Q: The target is the pyocin activator protein PrtN from Vibrio.

Target sequence: MNTQYALHAVFGSPVVKLSEISEQYFGMKYATAKGKVSANEFPIPTFRLHEETETNKGTKAPLFVSIDDLAFYIDRKQAEAKREWESVYGKFGHH

Starting minibinder: SSLLNDGSSTRYQRGLRLLFRWARENARAGNAERAQKALSIVYEYSGDPELARRLGEEVMREQ

Modelled complex:
Amino acid sequence: MNTQYALHAVFGSPVVKLSEISEQYFGMKYATAKGKVSANEFPIPTFRLHEETETNKGTKAPLFVSIDDLAFYIDRKQAEAKREWESVYGKFGHH
Amino acid sequence: SSLLNDGSSTRYQRGLRLLFRWARENARAGNAERAQKALSIVYEYSGDPELARRLGEEVMREQ
Repeated sequence: MNTQYALHAVFGSPVVKLSEISEQYFGMKYATAKGKVSANEFPIPTFRLHEETETNKGTKAPLFVSIDDLAFYIDRKQAEAKREWESVYGKFGHH
Repeated sequence: SSLLNDGSSTRYQRGLRLLFRWARENARAGNAERAQKALSIVYEYSGDPELARRLGEEVMREQ
């Protein structure tokens, strides 16, 4: 079972609110994650589901991420952690 | 480029296209619960009742 399939099964949706997953997957409160989004420092794409216009500028509508992007992020972090672990404890990871 | 891109409009459209595709595919597959979830997300968060109405019509056509 791959990460993408598992996350779709958990959430039942192709998108999820950033507020629902910021602590579990990114280790930060939603307010902190929003700050990083505003600073263009959040590690995966976020989006709202409305077109921004003059009449809705400054609206506090929720931020979403796609399950595909979240799954890719998780897999990337796992691969990085495995490589770091192997460099310390793994034997002969020479390819 | 060195300038910040205007990704919010593009990401908005990408998110909605993802929801529409998901809803149609799940309706076609007989997964009404997943199709209804996508409808509710569009209705609640897009700020566009016509968009939700159009998706609802597409979902009904696929069922």

A: All structures and binding outcomes here are computed predictions, with no measured affinities behind them.

Q: The first step is G15->Y, in the binder's first helix. What happens?

A: The variant is a far poorer predicted binder, so glycine stays. G15 just grazes the target's F47 and L49, and with tyrosine no reliable complex emerges. The helix probably lies too close to the target to admit a large ring.

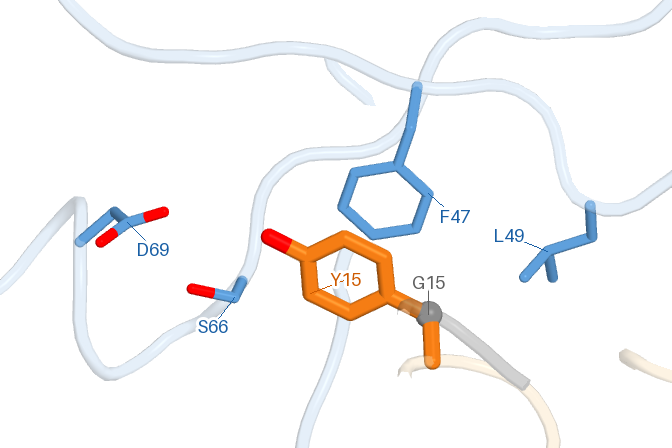
G15->Y, with the old residue in gray, the new one in orange and target residues F47, L49, S66 and D69 in blue. In every panel, a dashed line is a polar contact in that particular model; only those that persist from model to model count as bonds in the text.

Q: What about S46->N, in a binder loop?

A: That gives a poorer predicted binder and is dropped. Serine lightly brushes the target's L49 and H50, while asparagine forms a hydrogen bond to the backbone of L49. The contacts do not explain the loss, but they show that an added hydrogen bond need not help.

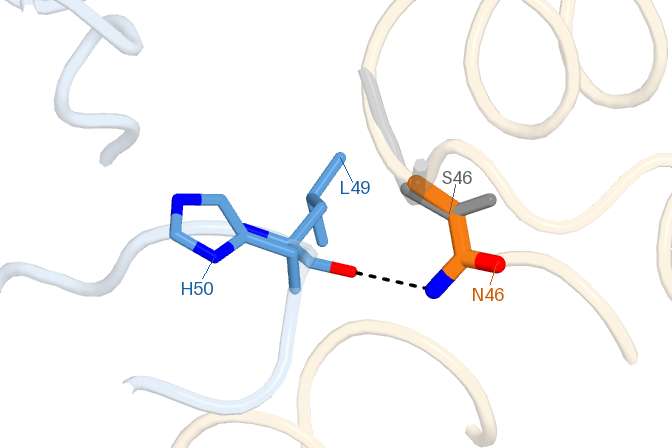
S46->N beside target residues L49 and H50.

Q: And Y12->H, in the first helix?

A: This is a better predicted binder, and it becomes the working design. Histidine lies against the target's L49, H50 and E51, just as tyrosine does. A smaller, polar ring may suit this partly polar loop, though the unchanged partners leave the reason open.

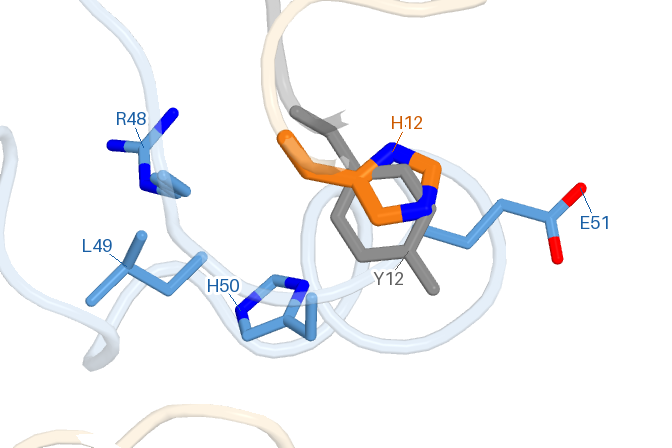
Y12->H with target residues R48, L49, H50 and E51.

Q: With H12 in the binder, what does R11->N do next door?

A: It makes an equally good predicted binder, more or less, and R11 stays. Arginine hydrogen-bonds to the backbone of the target's T46, whereas the shorter asparagine only skims T46 and F47. The binder's K37 also loses its hydrogen bond to the target's F11 backbone, so neither bond seems essential.

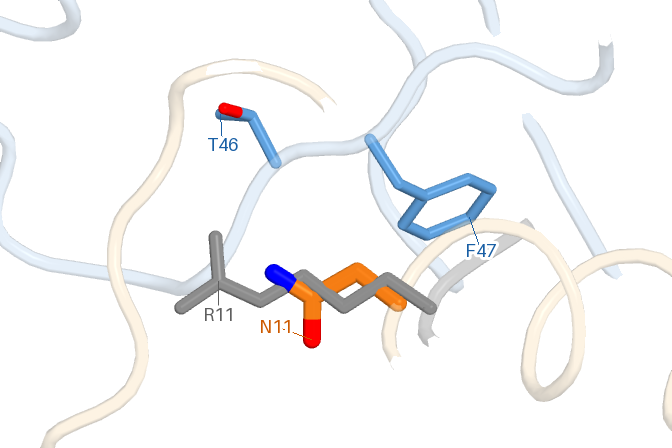
R11->N near target residues T46 and F47.

Q: How does W22->S fare, further along that helix?

A: It is a much poorer predicted binder and is discarded. Tryptophan spreads across the target's H8, G12, S13 and P14, and the serine variant has no convincing placement. A small hydroxyl side chain presumably cannot replace that broad aromatic surface.

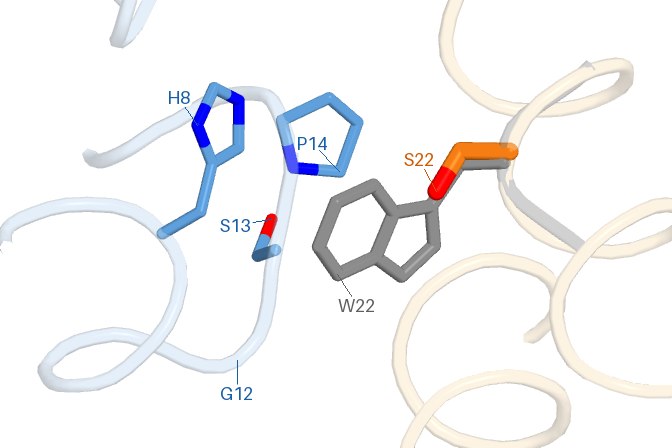
W22->S laid onto the earlier design's pose, with target residues H8, G12, S13 and P14.

Q: What comes of L18->R, one turn back?

A: A far poorer predicted binder results, so the mutation is left out. Leucine rests on the target's P14, and with arginine the binding arrangement becomes uncertain. A long, charged side chain is probably a bad match for proline's nonpolar ring.

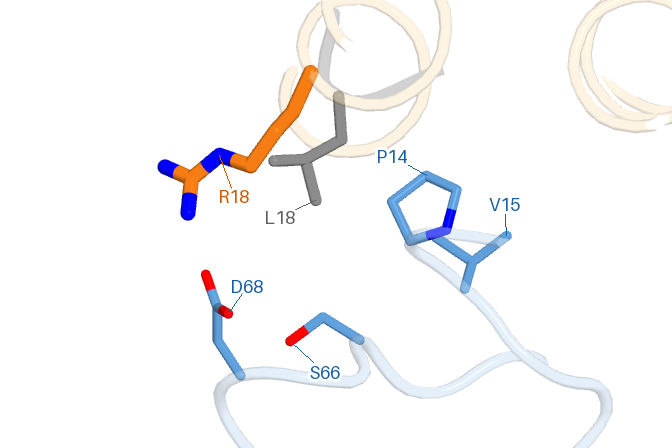
L18->R laid onto the earlier design's pose, with target residues P14, V15, S66 and D68.

Q: In the binder's second helix, what about K37->L?

A: The leucine variant is a much poorer predicted binder, and lysine remains. K37 leans on the target's S13 and hydrogen-bonds to its F11 backbone, while L37 yields no dependable complex. That bond disappears harmlessly with R11->N, so lysine's reach or polar tip may matter more than the bond itself.

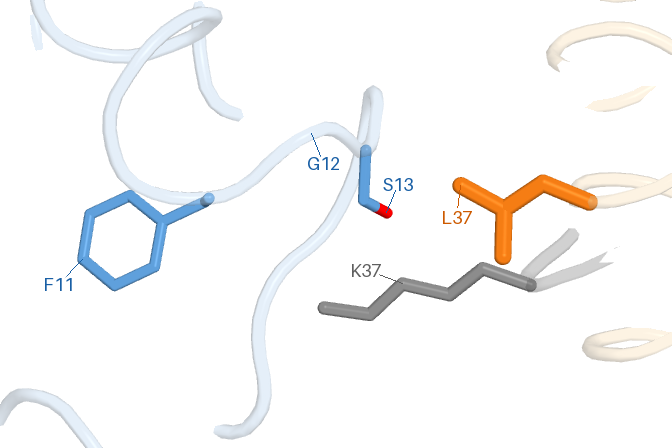
K37->L beside target residues F11, G12 and S13.

Q: What does W22->V do in the first helix?

A: It makes a far poorer predicted binder and is set aside. Tryptophan's coverage of the target's H8, G12, S13 and P14 gives way to an unresolved interface. Valine is nonpolar but small, which suggests that hydrophobicity alone is not enough.

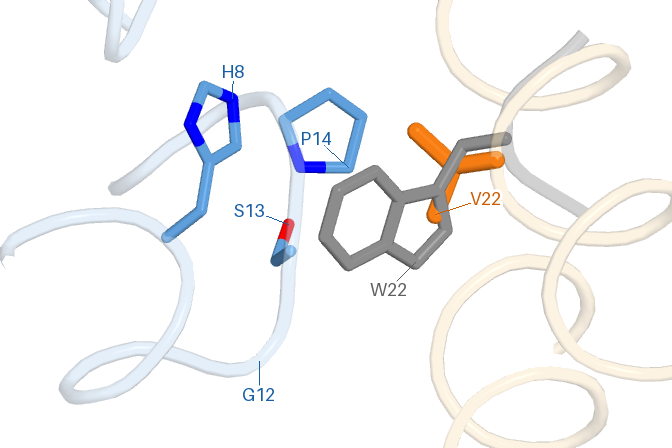
W22->V superimposed on the earlier design's pose, with target residues H8, G12, S13 and P14.

Q: And S46->Y, in the loop?

A: With tyrosine the design is a much poorer predicted binder, so serine is kept. Serine sits at the fringe of the target's L49 and H50, and the variant cannot be placed with confidence. The ring may crowd that edge or distort the binder's loop.

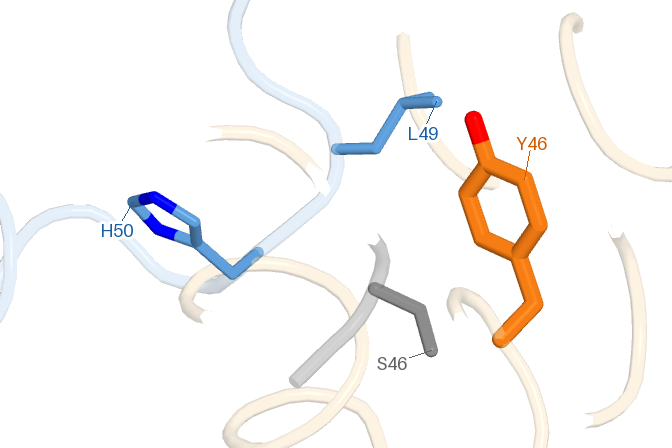
S46->Y laid onto the earlier design's pose, with target residues L49 and H50.

Q: How about Y45->I, at the end of the second helix?

A: That is a far poorer predicted binder, and Y45 stays. Tyrosine nestles against the target's L49, P62 and F64 and hydrogen-bonds to its K17. Isoleucine leaves the complex ill defined, plausibly because it offers neither the flat ring nor the hydroxyl.

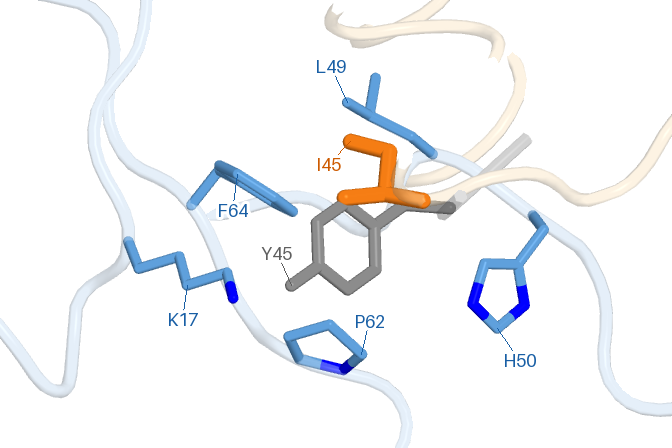
Y45->I among target residues K17, L49, H50, P62 and F64.

Q: What happens with W22->Q?

A: Glutamine gives a much poorer predicted binder, so the first helix keeps its tryptophan. No trustworthy arrangement replaces the contacts with the target's H8, G12, S13 and P14. Together with serine and valine, this points to a need for a large, flat side chain.

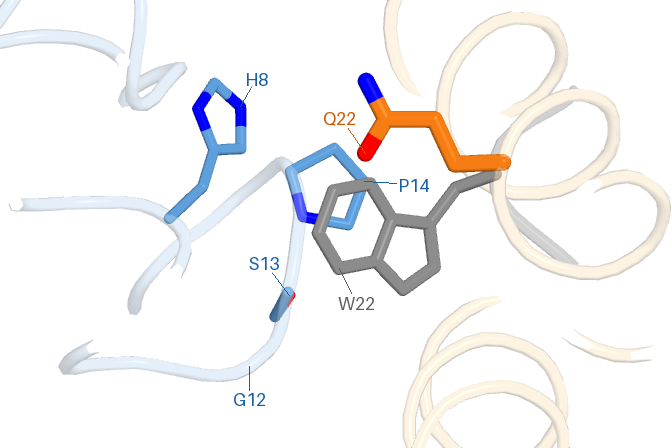
W22->Q overlaid on the earlier design's pose, with target residues H8, G12, S13 and P14.

Q: And I41->L, in the second helix?

A: The two are comparable predicted binders, and the working design retains I41. Either side chain meets the target's F64, and in the variant the binder's Y45 gains packing against the target's K17. This nonpolar spot appears to accept either branching pattern.

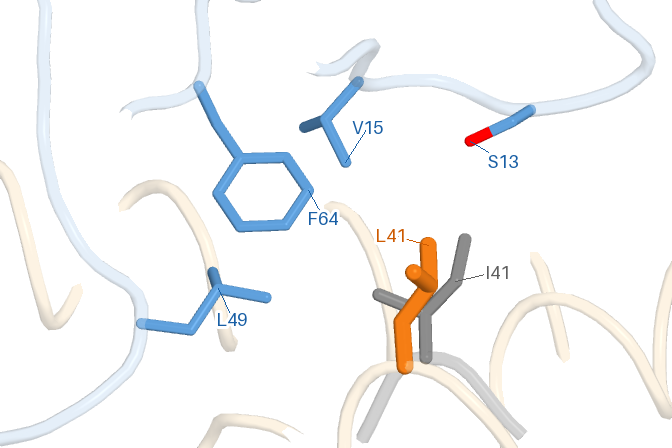
I41->L with target residues S13, V15, L49 and F64.

Q: Back in the first helix, how does G15->A do?

A: It is about as good a predicted binder and is not adopted. Glycine's glancing contact with the target's F47 and L49 becomes firmer packing against F47, but the binder's L16 loses touch with the target's L49. A methyl group seems to fit where tyrosine does not, with gain and loss perhaps cancelling.

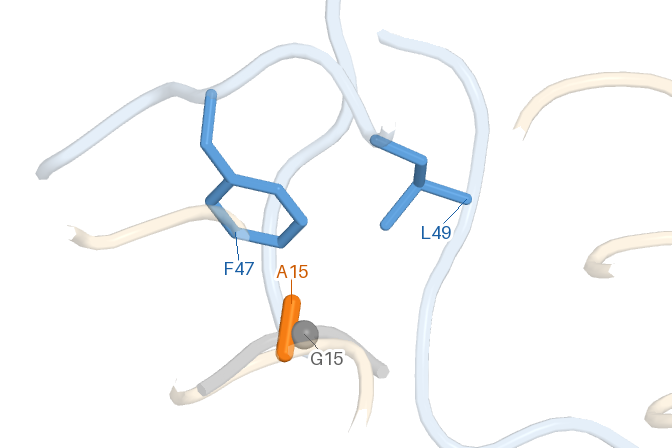
G15->A beside target residues F47 and L49.

Q: What about S46->W?

A: This step yields a far poorer predicted binder, and the loop keeps its serine. In place of the faint contact with the target's L49 and H50, there is no credible bound position. Asparagine hurts and both aromatics hurt more, so size is a likely constraint.

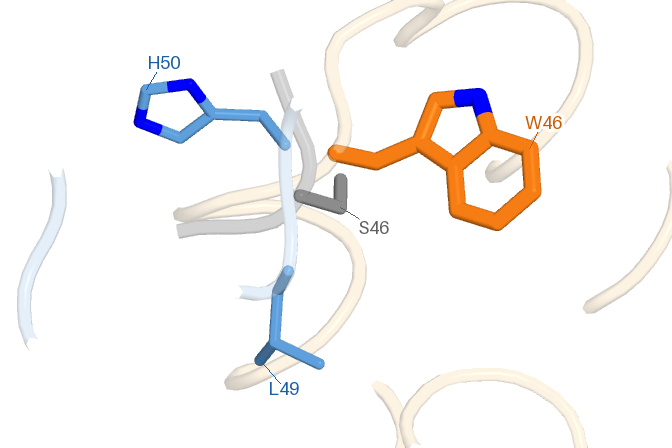
S46->W laid onto the earlier design's pose, with target residues L49 and H50.

Q: How does L18->I turn out, in the first helix?

A: Isoleucine makes a better predicted binder and joins H12 in the working design. Both side chains sit against the target's P14. Unlike arginine, isoleucine keeps the contact nonpolar, and branching nearer the backbone may fit the proline ring more snugly.

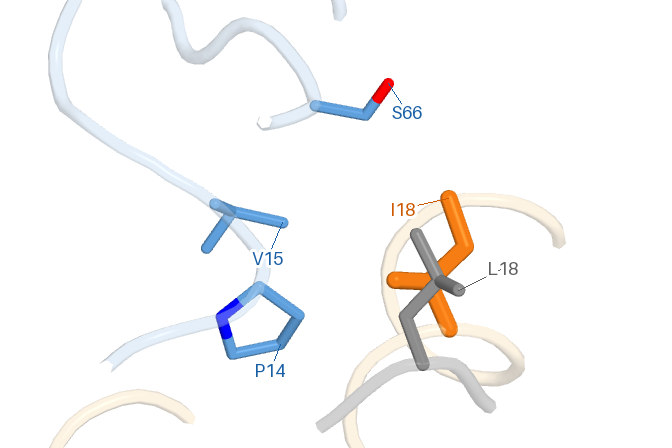
L18->I with target residues P14, V15 and S66.

Q: And Y43->R, in the second helix?

A: The result is a better predicted binder, so R43 is carried forward too. Neither residue makes lasting contact with the target, but the binder's R34 gains a hydrogen bond to the backbone of the target's H8. The benefit is probably indirect, perhaps through charge or a shift in how the helix sits.

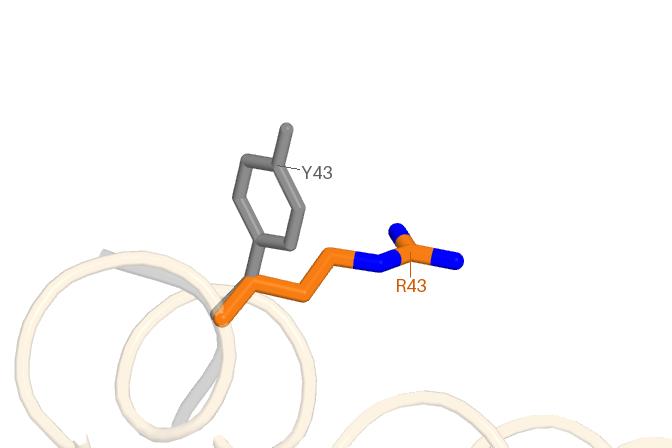
Y43->R, with no target residue close enough to be drawn.

Q: What does G7->S do, in the loop before the binder's first helix?

A: It leaves a similar predicted binder, and G7 stays. Neither glycine nor serine engages the target consistently, which may be why the mutation matters so little.

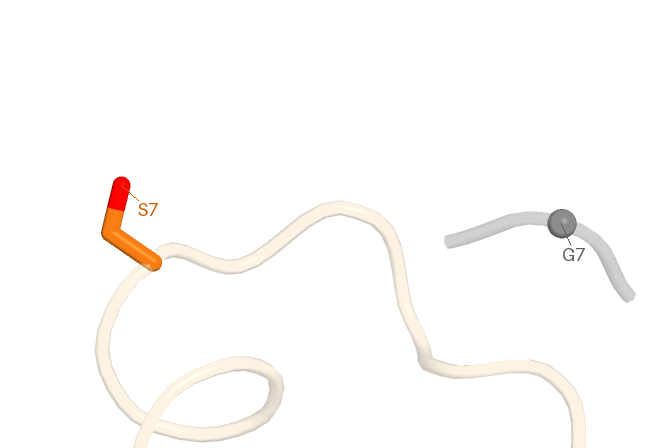
G7->S with the old binder laid onto the new pose and no target residue near enough to be drawn.

Q: Which design comes out best overall?

A: The one carrying Y12->H + L18->I + Y43->R. It is a far better predicted binder than the start, although its interface is modelled with only moderate confidence.

Final sequence: SSLLNDGSSTRHQRGLRILFRWARENARAGNAERAQKALSIVREYSGDPELARRLGEEVMREQ

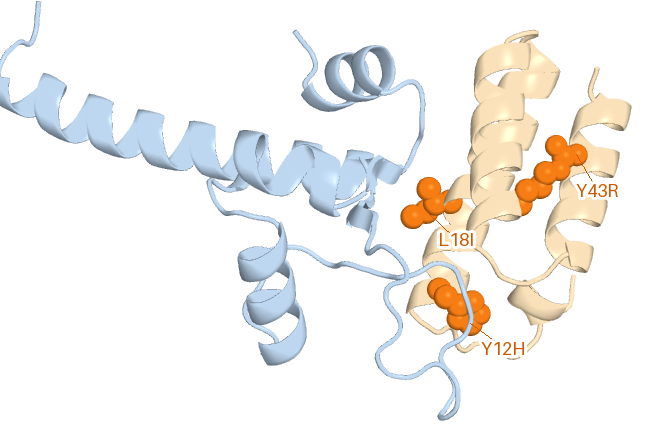
The whole final complex, with the target pale blue, the binder pale orange and side chains that differ from the start as orange spheres.

Q: What does this target want from a binder?

A: The predictions favor covering two patches. Around the target's P14, they favor the binder's broad W22 ring, a branched nonpolar I18, and K37 against the target's S13. Around the target's L49 and F64, they favor the binder's Y45, which also hydrogen-bonds to the target's K17, with isoleucine or leucine at binder position 41 and histidine over tyrosine at 12. Away from the interface, arginine is preferred to tyrosine at binder position 43.

In the final model, the binder's L19 spans both patches, its L16 and R11 touch the target's L49 and F47 respectively, its R14 forms a salt bridge with the target's D69, and its R34 bonds to the target's H8 backbone. Of these, only R11 is probed by a mutation, and it appears replaceable.

On the binder, the predictions argue against shrinking W22, putting arginine at 18, and swapping K37 or Y45 for a branched aliphatic residue. They also favor staying small where room seems tight, with glycine or alanine at 15 and serine at 46.